# A nanobody against a lipocalin-like protein, one swap at a time

A phenylalanine on a loop was the landmark of this binding site, with hydrophobic strand residues and a cluster of aspartates nearby. The target was a lipocalin-like domain-containing protein from a Saprospirales bacterium, possibly just one domain of it, and the binder was a 122-residue nanobody. All structures and binding outcomes here came from computational prediction, and none was measured in an experiment.

Target sequence: MFASCGDDTEDCSAGLYGDDCENRLQDLYIGTWSGDDCDGDPYSIVISGGDTAEDIVILNGGLEIQGKATSQTMFDIPTQTLTEPVFQLEVTIVGDGTLLEDGTISFTATVTSAFGGGTCTNIMTKQ

Starting nanobody: QVQLQESGGGLVQAGGSLRLSCAASGTTLINYFAGWYRQAPGKEREFVATIYTGGATKYADSVKGRFTISRDNAKNTVYLQMNSLKPEDTAVYYCAVRNRSKIYSPRFEPYWGQGTQVTVSS

Predicted complex (target, then binder):
Amino acid sequence: MFASCGDDTEDCSAGLYGDDCENRLQDLYIGTWSGDDCDGDPYSIVISGGDTAEDIVILNGGLEIQGKATSQTMFDIPTQTLTEPVFQLEVTIVGDGTLLEDGTISFTATVTSAFGGGTCTNIMTKQ
Amino acid sequence: QVQLQESGGGLVQAGGSLRLSCAASGTTLINYFAGWYRQAPGKEREFVATIYTGGATKYADSVKGRFTISRDNAKNTVYLQMNSLKPEDTAVYYCAVRNRSKIYSPRFEPYWGQGTQVTVSS
């Protein structure tokens, strides 16, 4: 694969980075990640690639959450309303992740529904 | 440790009825969402019914008017009354519960039962 990289603020196409614009931002985040929720209960998420080099899909307990890798250290979860499939519960989710130097992700999500909501930040370790 | 045990499945002729039970141990279900899912061989699990903590219910279109979800908090048990059964209802039926308080956490995984087989012959 070959891409032309410029020398100014738009060096690579969206979602690509590196000297040859061959590296996809999504690849930094793809994997199985494990940590504890804010109650201390263990859980895992699976991040896979989305439609473009910057898109990610986060699989969490049957939800498919759309995200966007915005840099080599960050992804966003834009505000989205999803139906949780087990209980058919509408939830609204917004969040972000930061890839730390030790290879973990600081993952923050705000979840709201008809039954309440809250914000949780936790550290996820790649498996 | 929440454990769920389904019962009440079996073989029934089309047009017949069955009542499934999901008995919980390790917690009281009063603050849990509860639901039923089903999976036929070679197919994905599909939603059947949910009962929320306030008592509101939701049903898949394919079962509306024929199936009724309910709970008995004193018996710590969730029920699925299945009437007017069709061969298409043949599946393993699973119950699931999730504590309402976990909605504030990014952990969406519920507790699942082991399943009970329902077979509707034509």

Residues are numbered sequentially along each chain, without an antibody numbering scheme. At the start, that landmark, target Phe87, was surrounded by binder Phe33, Thr50, Ala96, Arg98 and Pro110. The binder's third hypervariable loop, CDR3, stretched across the neighbouring strands, and its Lys102 formed salt bridges with target Asp37, Asp39 and Asp41.

Each mutant carried one swap in the binder and was compared with the template, meaning the best design up to that point.

## 1. P106V

Binder Pro106, in CDR3, lay against target Tyr43 and Cys120, and its backbone hydrogen-bonded to Asn60. The P106V mutant was predicted to bind more tightly and became the template.

Valine kept the backbone bond but faced target Ala109 and Val111 instead. Its branched, nonpolar side chain probably suited these hydrophobic strand residues. Neighbouring binder contacts also shifted, including a new salt bridge from Arg107 to target Asp37, so the benefit may have been spread along the loop.

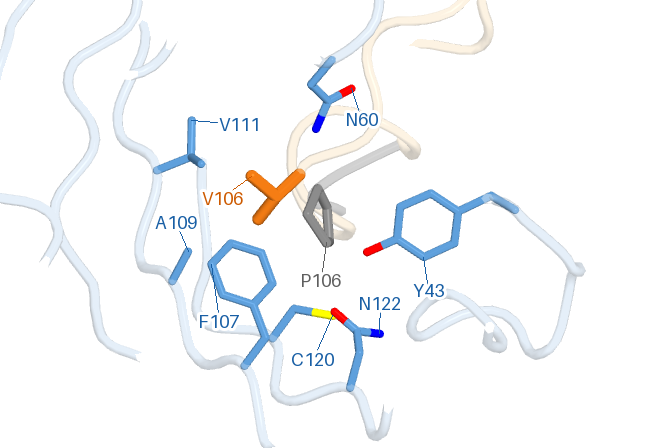
P106V, with the old side chain in gray, the new one in orange and target residues, including Tyr43, Asn60, Ala109, Val111 and Cys120, in blue. Only one of the repeated predictions is pictured each time, with dashes for its possible hydrogen bonds; the text goes by what most predictions agree on, which may be fewer bonds.

## 2. Y104L

Binder Tyr104, also in CDR3, rested on target Gly117 and Gly118. With Y104L, the template was matched in predicted binding, and it was retained.

Leucine settled over target Gly116 and Gly117. Glycines leave the backbone exposed, and either side chain could apparently cover it adequately.

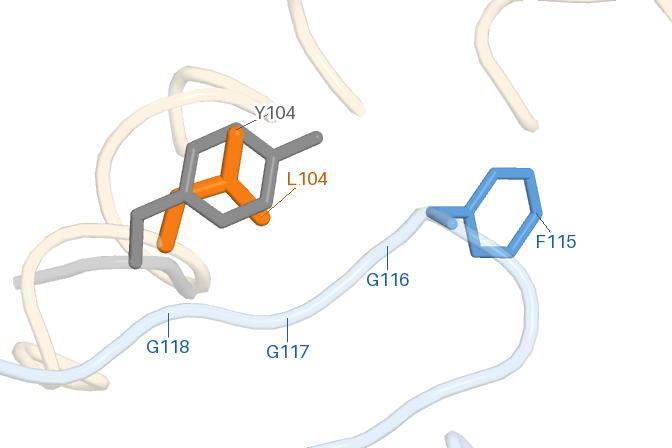
Y104L beside target Phe115 and Gly116 to Gly118.

## 3. S101G

Ser101 of the binder's CDR3 only grazed target Asp39. After S101G, predicted affinity stayed about the same, and the swap was not kept.

Glycine made no consistent contact with the target, which suggested that the serine side chain had contributed little.

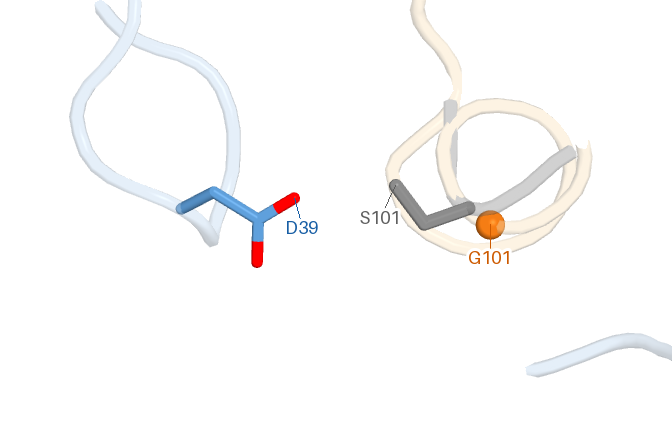
S101G near target Asp39.

## 4. F108I

Binder Phe108, in CDR3, touched target Asn60, Leu63, Glu84 and Val91, with a backbone hydrogen bond to Asn60. The F108I mutant was predicted to bind less tightly than the template and was dropped.

Isoleucine reached target Gly61, Leu63 and Glu84 but lost Val91 and the bond to Asn60. Although hydrophobic, it probably could not fill the space that the broad ring had occupied.

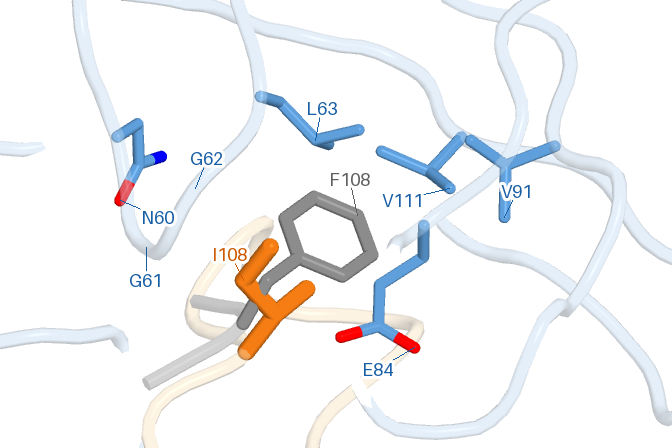
F108I among target Asn60, Gly61, Leu63, Glu84 and Val91.

## 5. S105N

Binder Ser105, in CDR3, sat against target Asp37 and hydrogen-bonded to Asp39. S105N matched the template as a predicted binder without replacing it.

Asparagine preserved both interactions and added a hydrogen bond to the backbone of target Cys38. An extra bond need not bring a net gain, because polar groups give up bonds to water in order to make it.

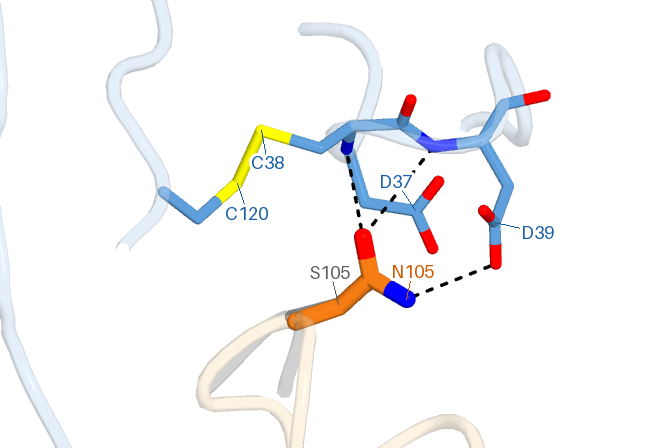
S105N beside target Asp37, Cys38 and Asp39.

## 6. Y52I

Binder Tyr52, in CDR2, hydrogen-bonded to the backbone of target Phe87 and Gln88 and leaned on Phe87 and Phe115. With Y52I, predicted affinity fell sharply, and the swap was discarded.

Isoleucine retained only the Phe115 contact, having no hydroxyl with which to bond to the target backbone. Farther away, binder Phe108 lost its bond to target Asn60. Tyrosine's combination of ring and hydroxyl likely helped to position the whole binder.

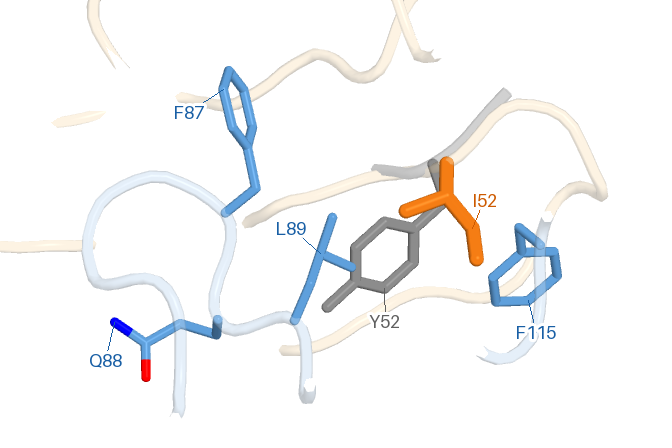
Y52I with target Phe87, Gln88, Leu89 and Phe115.

## 7. R98Y

Binder Arg98, near the start of CDR3, lay against target Phe87 and formed a salt bridge with Glu84. The R98Y mutant was predicted to bind more tightly, so it became the template, now carrying P106V and R98Y.

Tyrosine gave up the salt bridge and kept the Phe87 contact. A rigid aromatic ring may have been a better partner for that phenylalanine than a flexible, charged chain, though the contacts alone did not account for the gain.

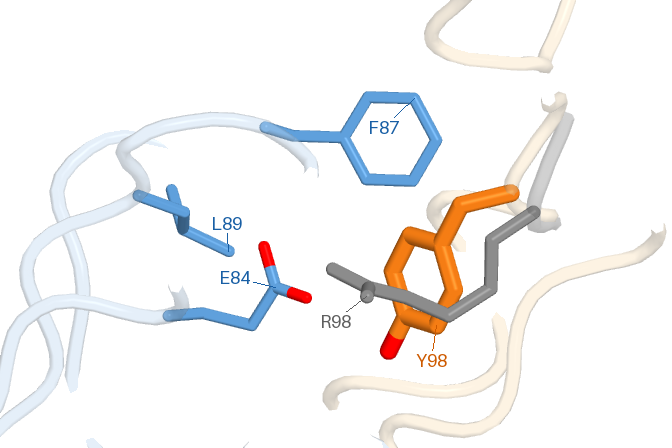
R98Y beside target Glu84, Phe87 and Leu89.

## 8. R107L

Binder Arg107, in CDR3, touched target Tyr43, formed a salt bridge with Asp37 and hydrogen-bonded to the backbone of Pro42. Against R107L, the template remained the better predicted binder.

Leucine contacted target Tyr43 and Asn60 but could make neither polar interaction, and binder Val106 slipped off target Ala109. Leaving Asp37 without a polar partner at this position was a plausible cost.

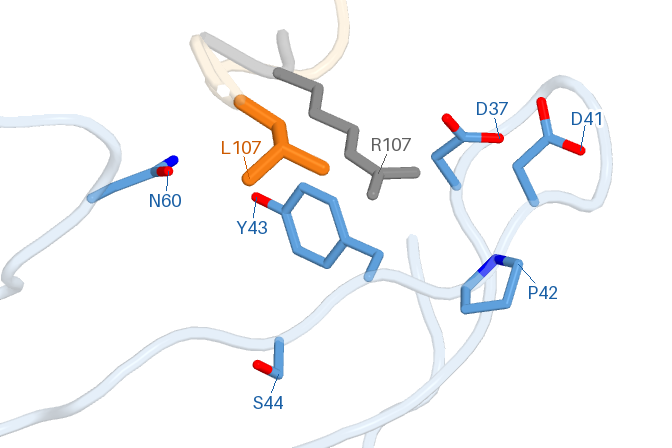
R107L among target Asp37, Pro42, Tyr43 and Asn60.

## 9. V97N

Binder Val97, at the base of CDR3, made only glancing contact with target Phe87. Predicted affinity held roughly steady with V97N, and the template was unchanged.

Asparagine was just as peripheral. Binder Tyr52 lost its bond to target Gln88 and binder Pro110 moved off Phe87, apparently at little cost.

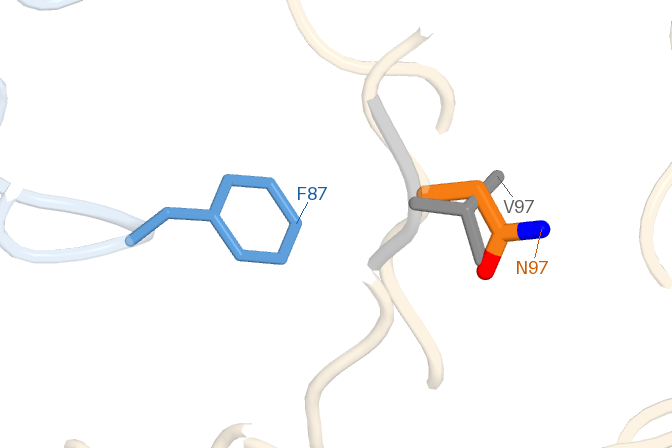
V97N near target Phe87.

## 10. R107N

The template still had Arg107, which engaged target Asp37, Pro42 and Tyr43. The R107N mutant was predicted to bind more tightly, and this swap joined P106V and R98Y in the template.

Asparagine hydrogen-bonded to target Asp37 and stayed against Tyr43. Binder Glu109 also gained contact with Tyr43 and a hydrogen bond to the backbone of target Ser44. Taken with the leucine result, this suggested that the position needed a polar partner for Asp37 but no positive charge, and that a shorter side chain left room for Glu109.

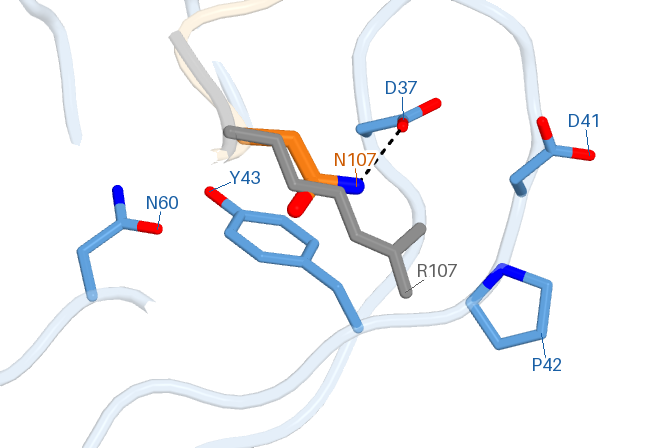
R107N among target Asp37, Asp41, Pro42 and Tyr43.

## 11. T50I

Binder Thr50, in CDR2, bordered target Phe87. T50I was about the template's equal in predicted binding and was not carried forward.

Isoleucine touched both Phe87 and Gln88 of the target, but binder Phe47 lost contact with Gln88, and binder Tyr52 and Lys58 lost their bonds to its backbone. The gains and losses may have cancelled.

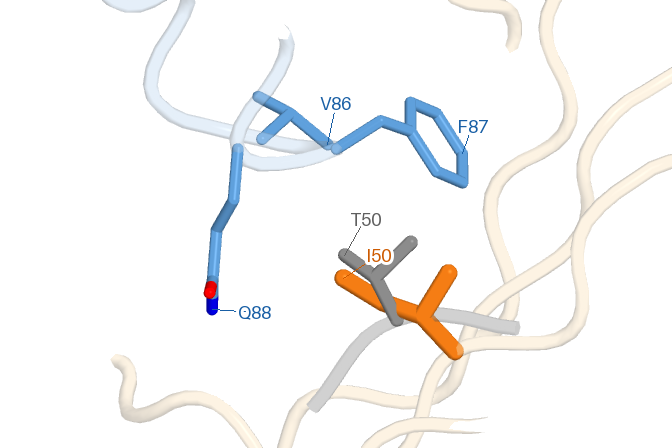
T50I beside target Val86, Phe87 and Gln88.

## 12. G35N

Binder Gly35, at the end of CDR1, scarcely reached target Phe87. With G35N, predicted affinity was essentially unchanged, so glycine stayed.

Asparagine met target Val86 and Phe87 and hydrogen-bonded to the Val86 backbone. There was evidently room for it, but the cost of burying a polar amide may have offset the new contacts.

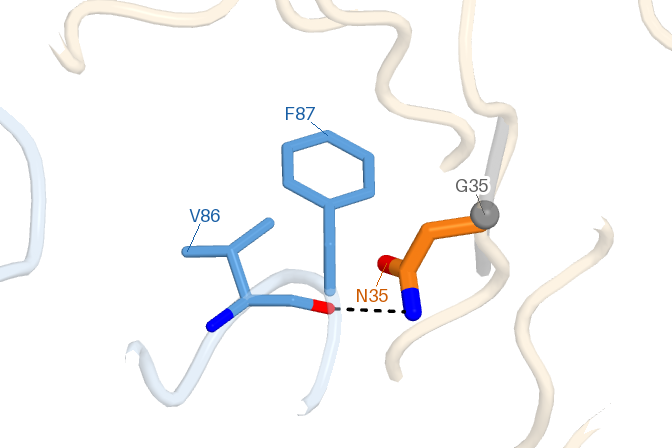
G35N next to target Val86 and Phe87.

## 13. Y98D

Binder Tyr98, introduced earlier, rested against target Phe87. The Y98D mutant was predicted to bind far less tightly than the template and was rejected.

Aspartate still touched Phe87, but binder Val106 lost target Ala109 and Val111, and binder Ser105 lost its bond to target Asp39. A short, negative side chain was probably ill suited to a place beside a nonpolar ring and near target Glu84. Arginine, tyrosine and aspartate all touched Phe87, so the mere presence of a contact said little about its worth.

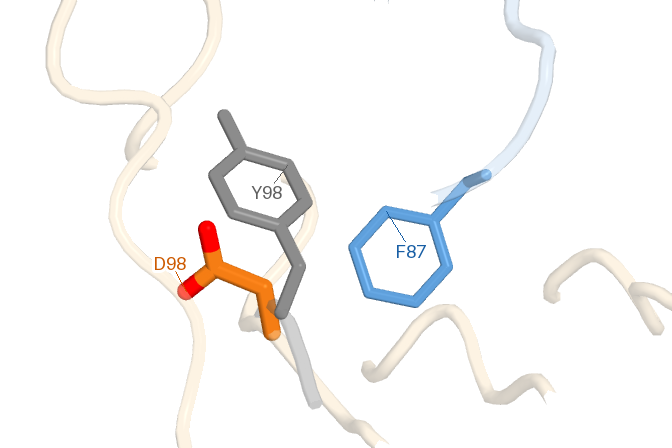
Y98D against target Phe87.

## 14. A34M

Binder Ala34, in CDR1, was only marginally in contact with target Phe87. A34M drew level with the template in predicted binding and was set aside.

Methionine came no closer to the target, so its extra bulk presumably pointed elsewhere.

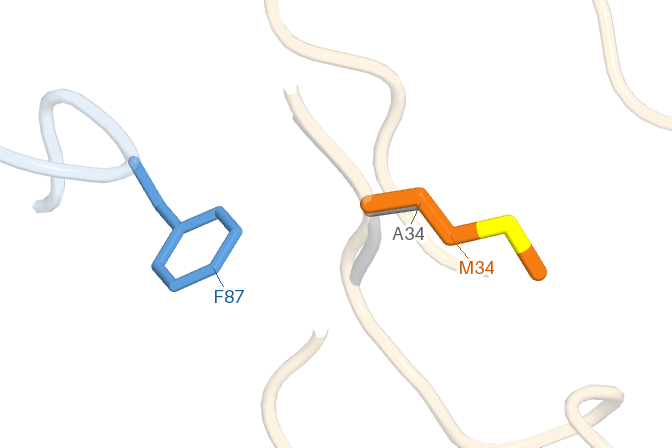
A34M near target Phe87.

## 15. F108Y

In the current template, binder Phe108 nestled among target Asn60, Leu63, Val91 and Val111, with its backbone bonded to Asn60. Predicted affinity decreased with F108Y, and the template stood.

Tyrosine kept that bond, along with Leu63 and Val91, but touched Glu84 and lost Val111. Binder Val106 also lost its hold on target Asn60 and Ala109. The added hydroxyl probably fitted poorly in this largely nonpolar space and displaced the loop.

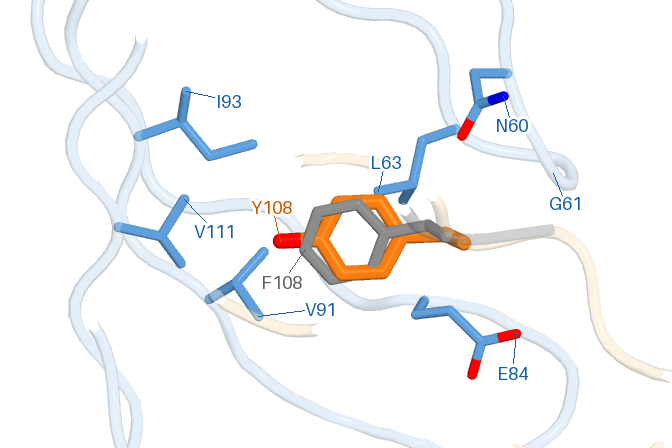
F108Y among target Asn60, Leu63, Glu84, Val91 and Val111.

## 16. F108L

F108L replaced the same binder ring, which spanned target Asn60, Leu63, Val91 and Val111. This mutant was predicted to bind less tightly than the template and was not adopted.

Leucine stayed with target Asn60 and Leu63 but reached neither valine. Like isoleucine, it seemed to have suitable chemistry but insufficient reach.

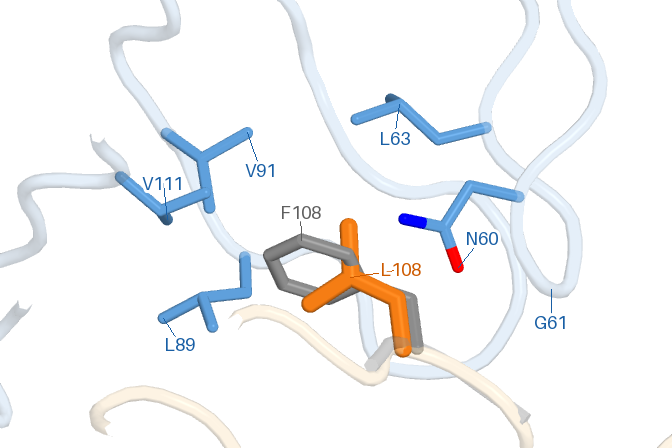
F108L with target Asn60, Leu63, Val91 and Val111.

## 17. F108H

Binder Phe108, with its contacts to target Asn60, Leu63 and both valines, was next swapped for histidine. The template was predicted to be the better binder, and it kept phenylalanine.

Histidine retained the backbone bond to target Asn60, but otherwise touched only Leu63. Its smaller, more polar ring suggested that aromatic character was not enough without phenylalanine's size and hydrophobicity.

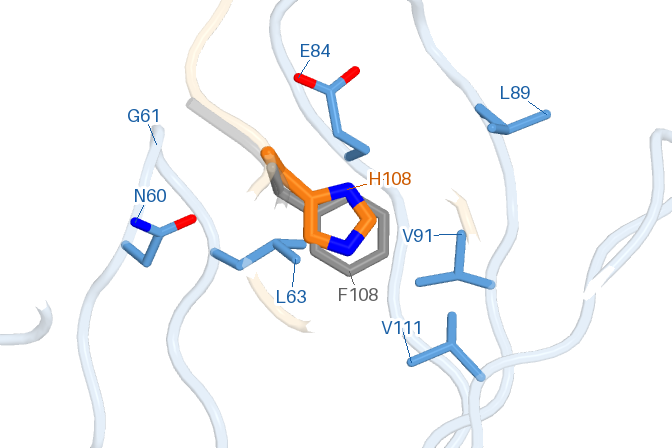
F108H with target Asn60, Leu63, Val91 and Val111.

## What this target wants from a binder

The best design combined R98Y, P106V and R107N, all in CDR3. It was predicted to bind far better than the starting nanobody, and its interface was modelled with confidence.

Final nanobody: QVQLQESGGGLVQAGGSLRLSCAASGTTLINYFAGWYRQAPGKEREFVATIYTGGATKYADSVKGRFTISRDNAKNTVYLQMNSLKPEDTAVYYCAVYNRSKIYSVNFEPYWGQGTQVTVSS

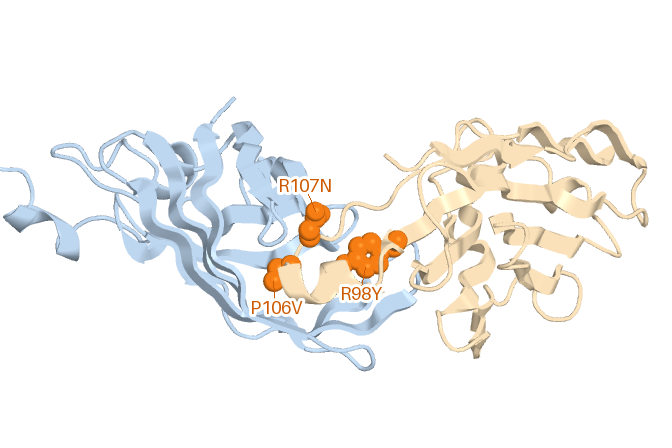
The whole final complex, with the target in pale blue, the binder in pale orange and the side chains that differ from the start as orange spheres.

Around target Phe87, the predictions favored tyrosine at binder position 98 and at position 52, where the hydroxyl could bond to the target backbone. On the hydrophobic strands, they favored valine at binder 106, facing target Ala109, Val111 and Cys120, and phenylalanine at binder 108, spanning target Leu63, Val91 and Val111. By the aspartates, they favored a compact hydrogen-bonding residue, asparagine, at binder 107. Binder Lys102 kept its salt bridges to that cluster and binder Phe33 stayed against target Phe87, but neither was swapped, so their importance remained untested.

The predictions argued against aspartate at binder 98, isoleucine at 52, leucine at 107 and every replacement tried at 108. The single swaps at binder positions 34, 35, 50, 97, 101, 104 and 105 changed little, even where they added contacts. Overall, the models favored side chains whose size and polarity matched their surroundings over those that simply touched more of the target.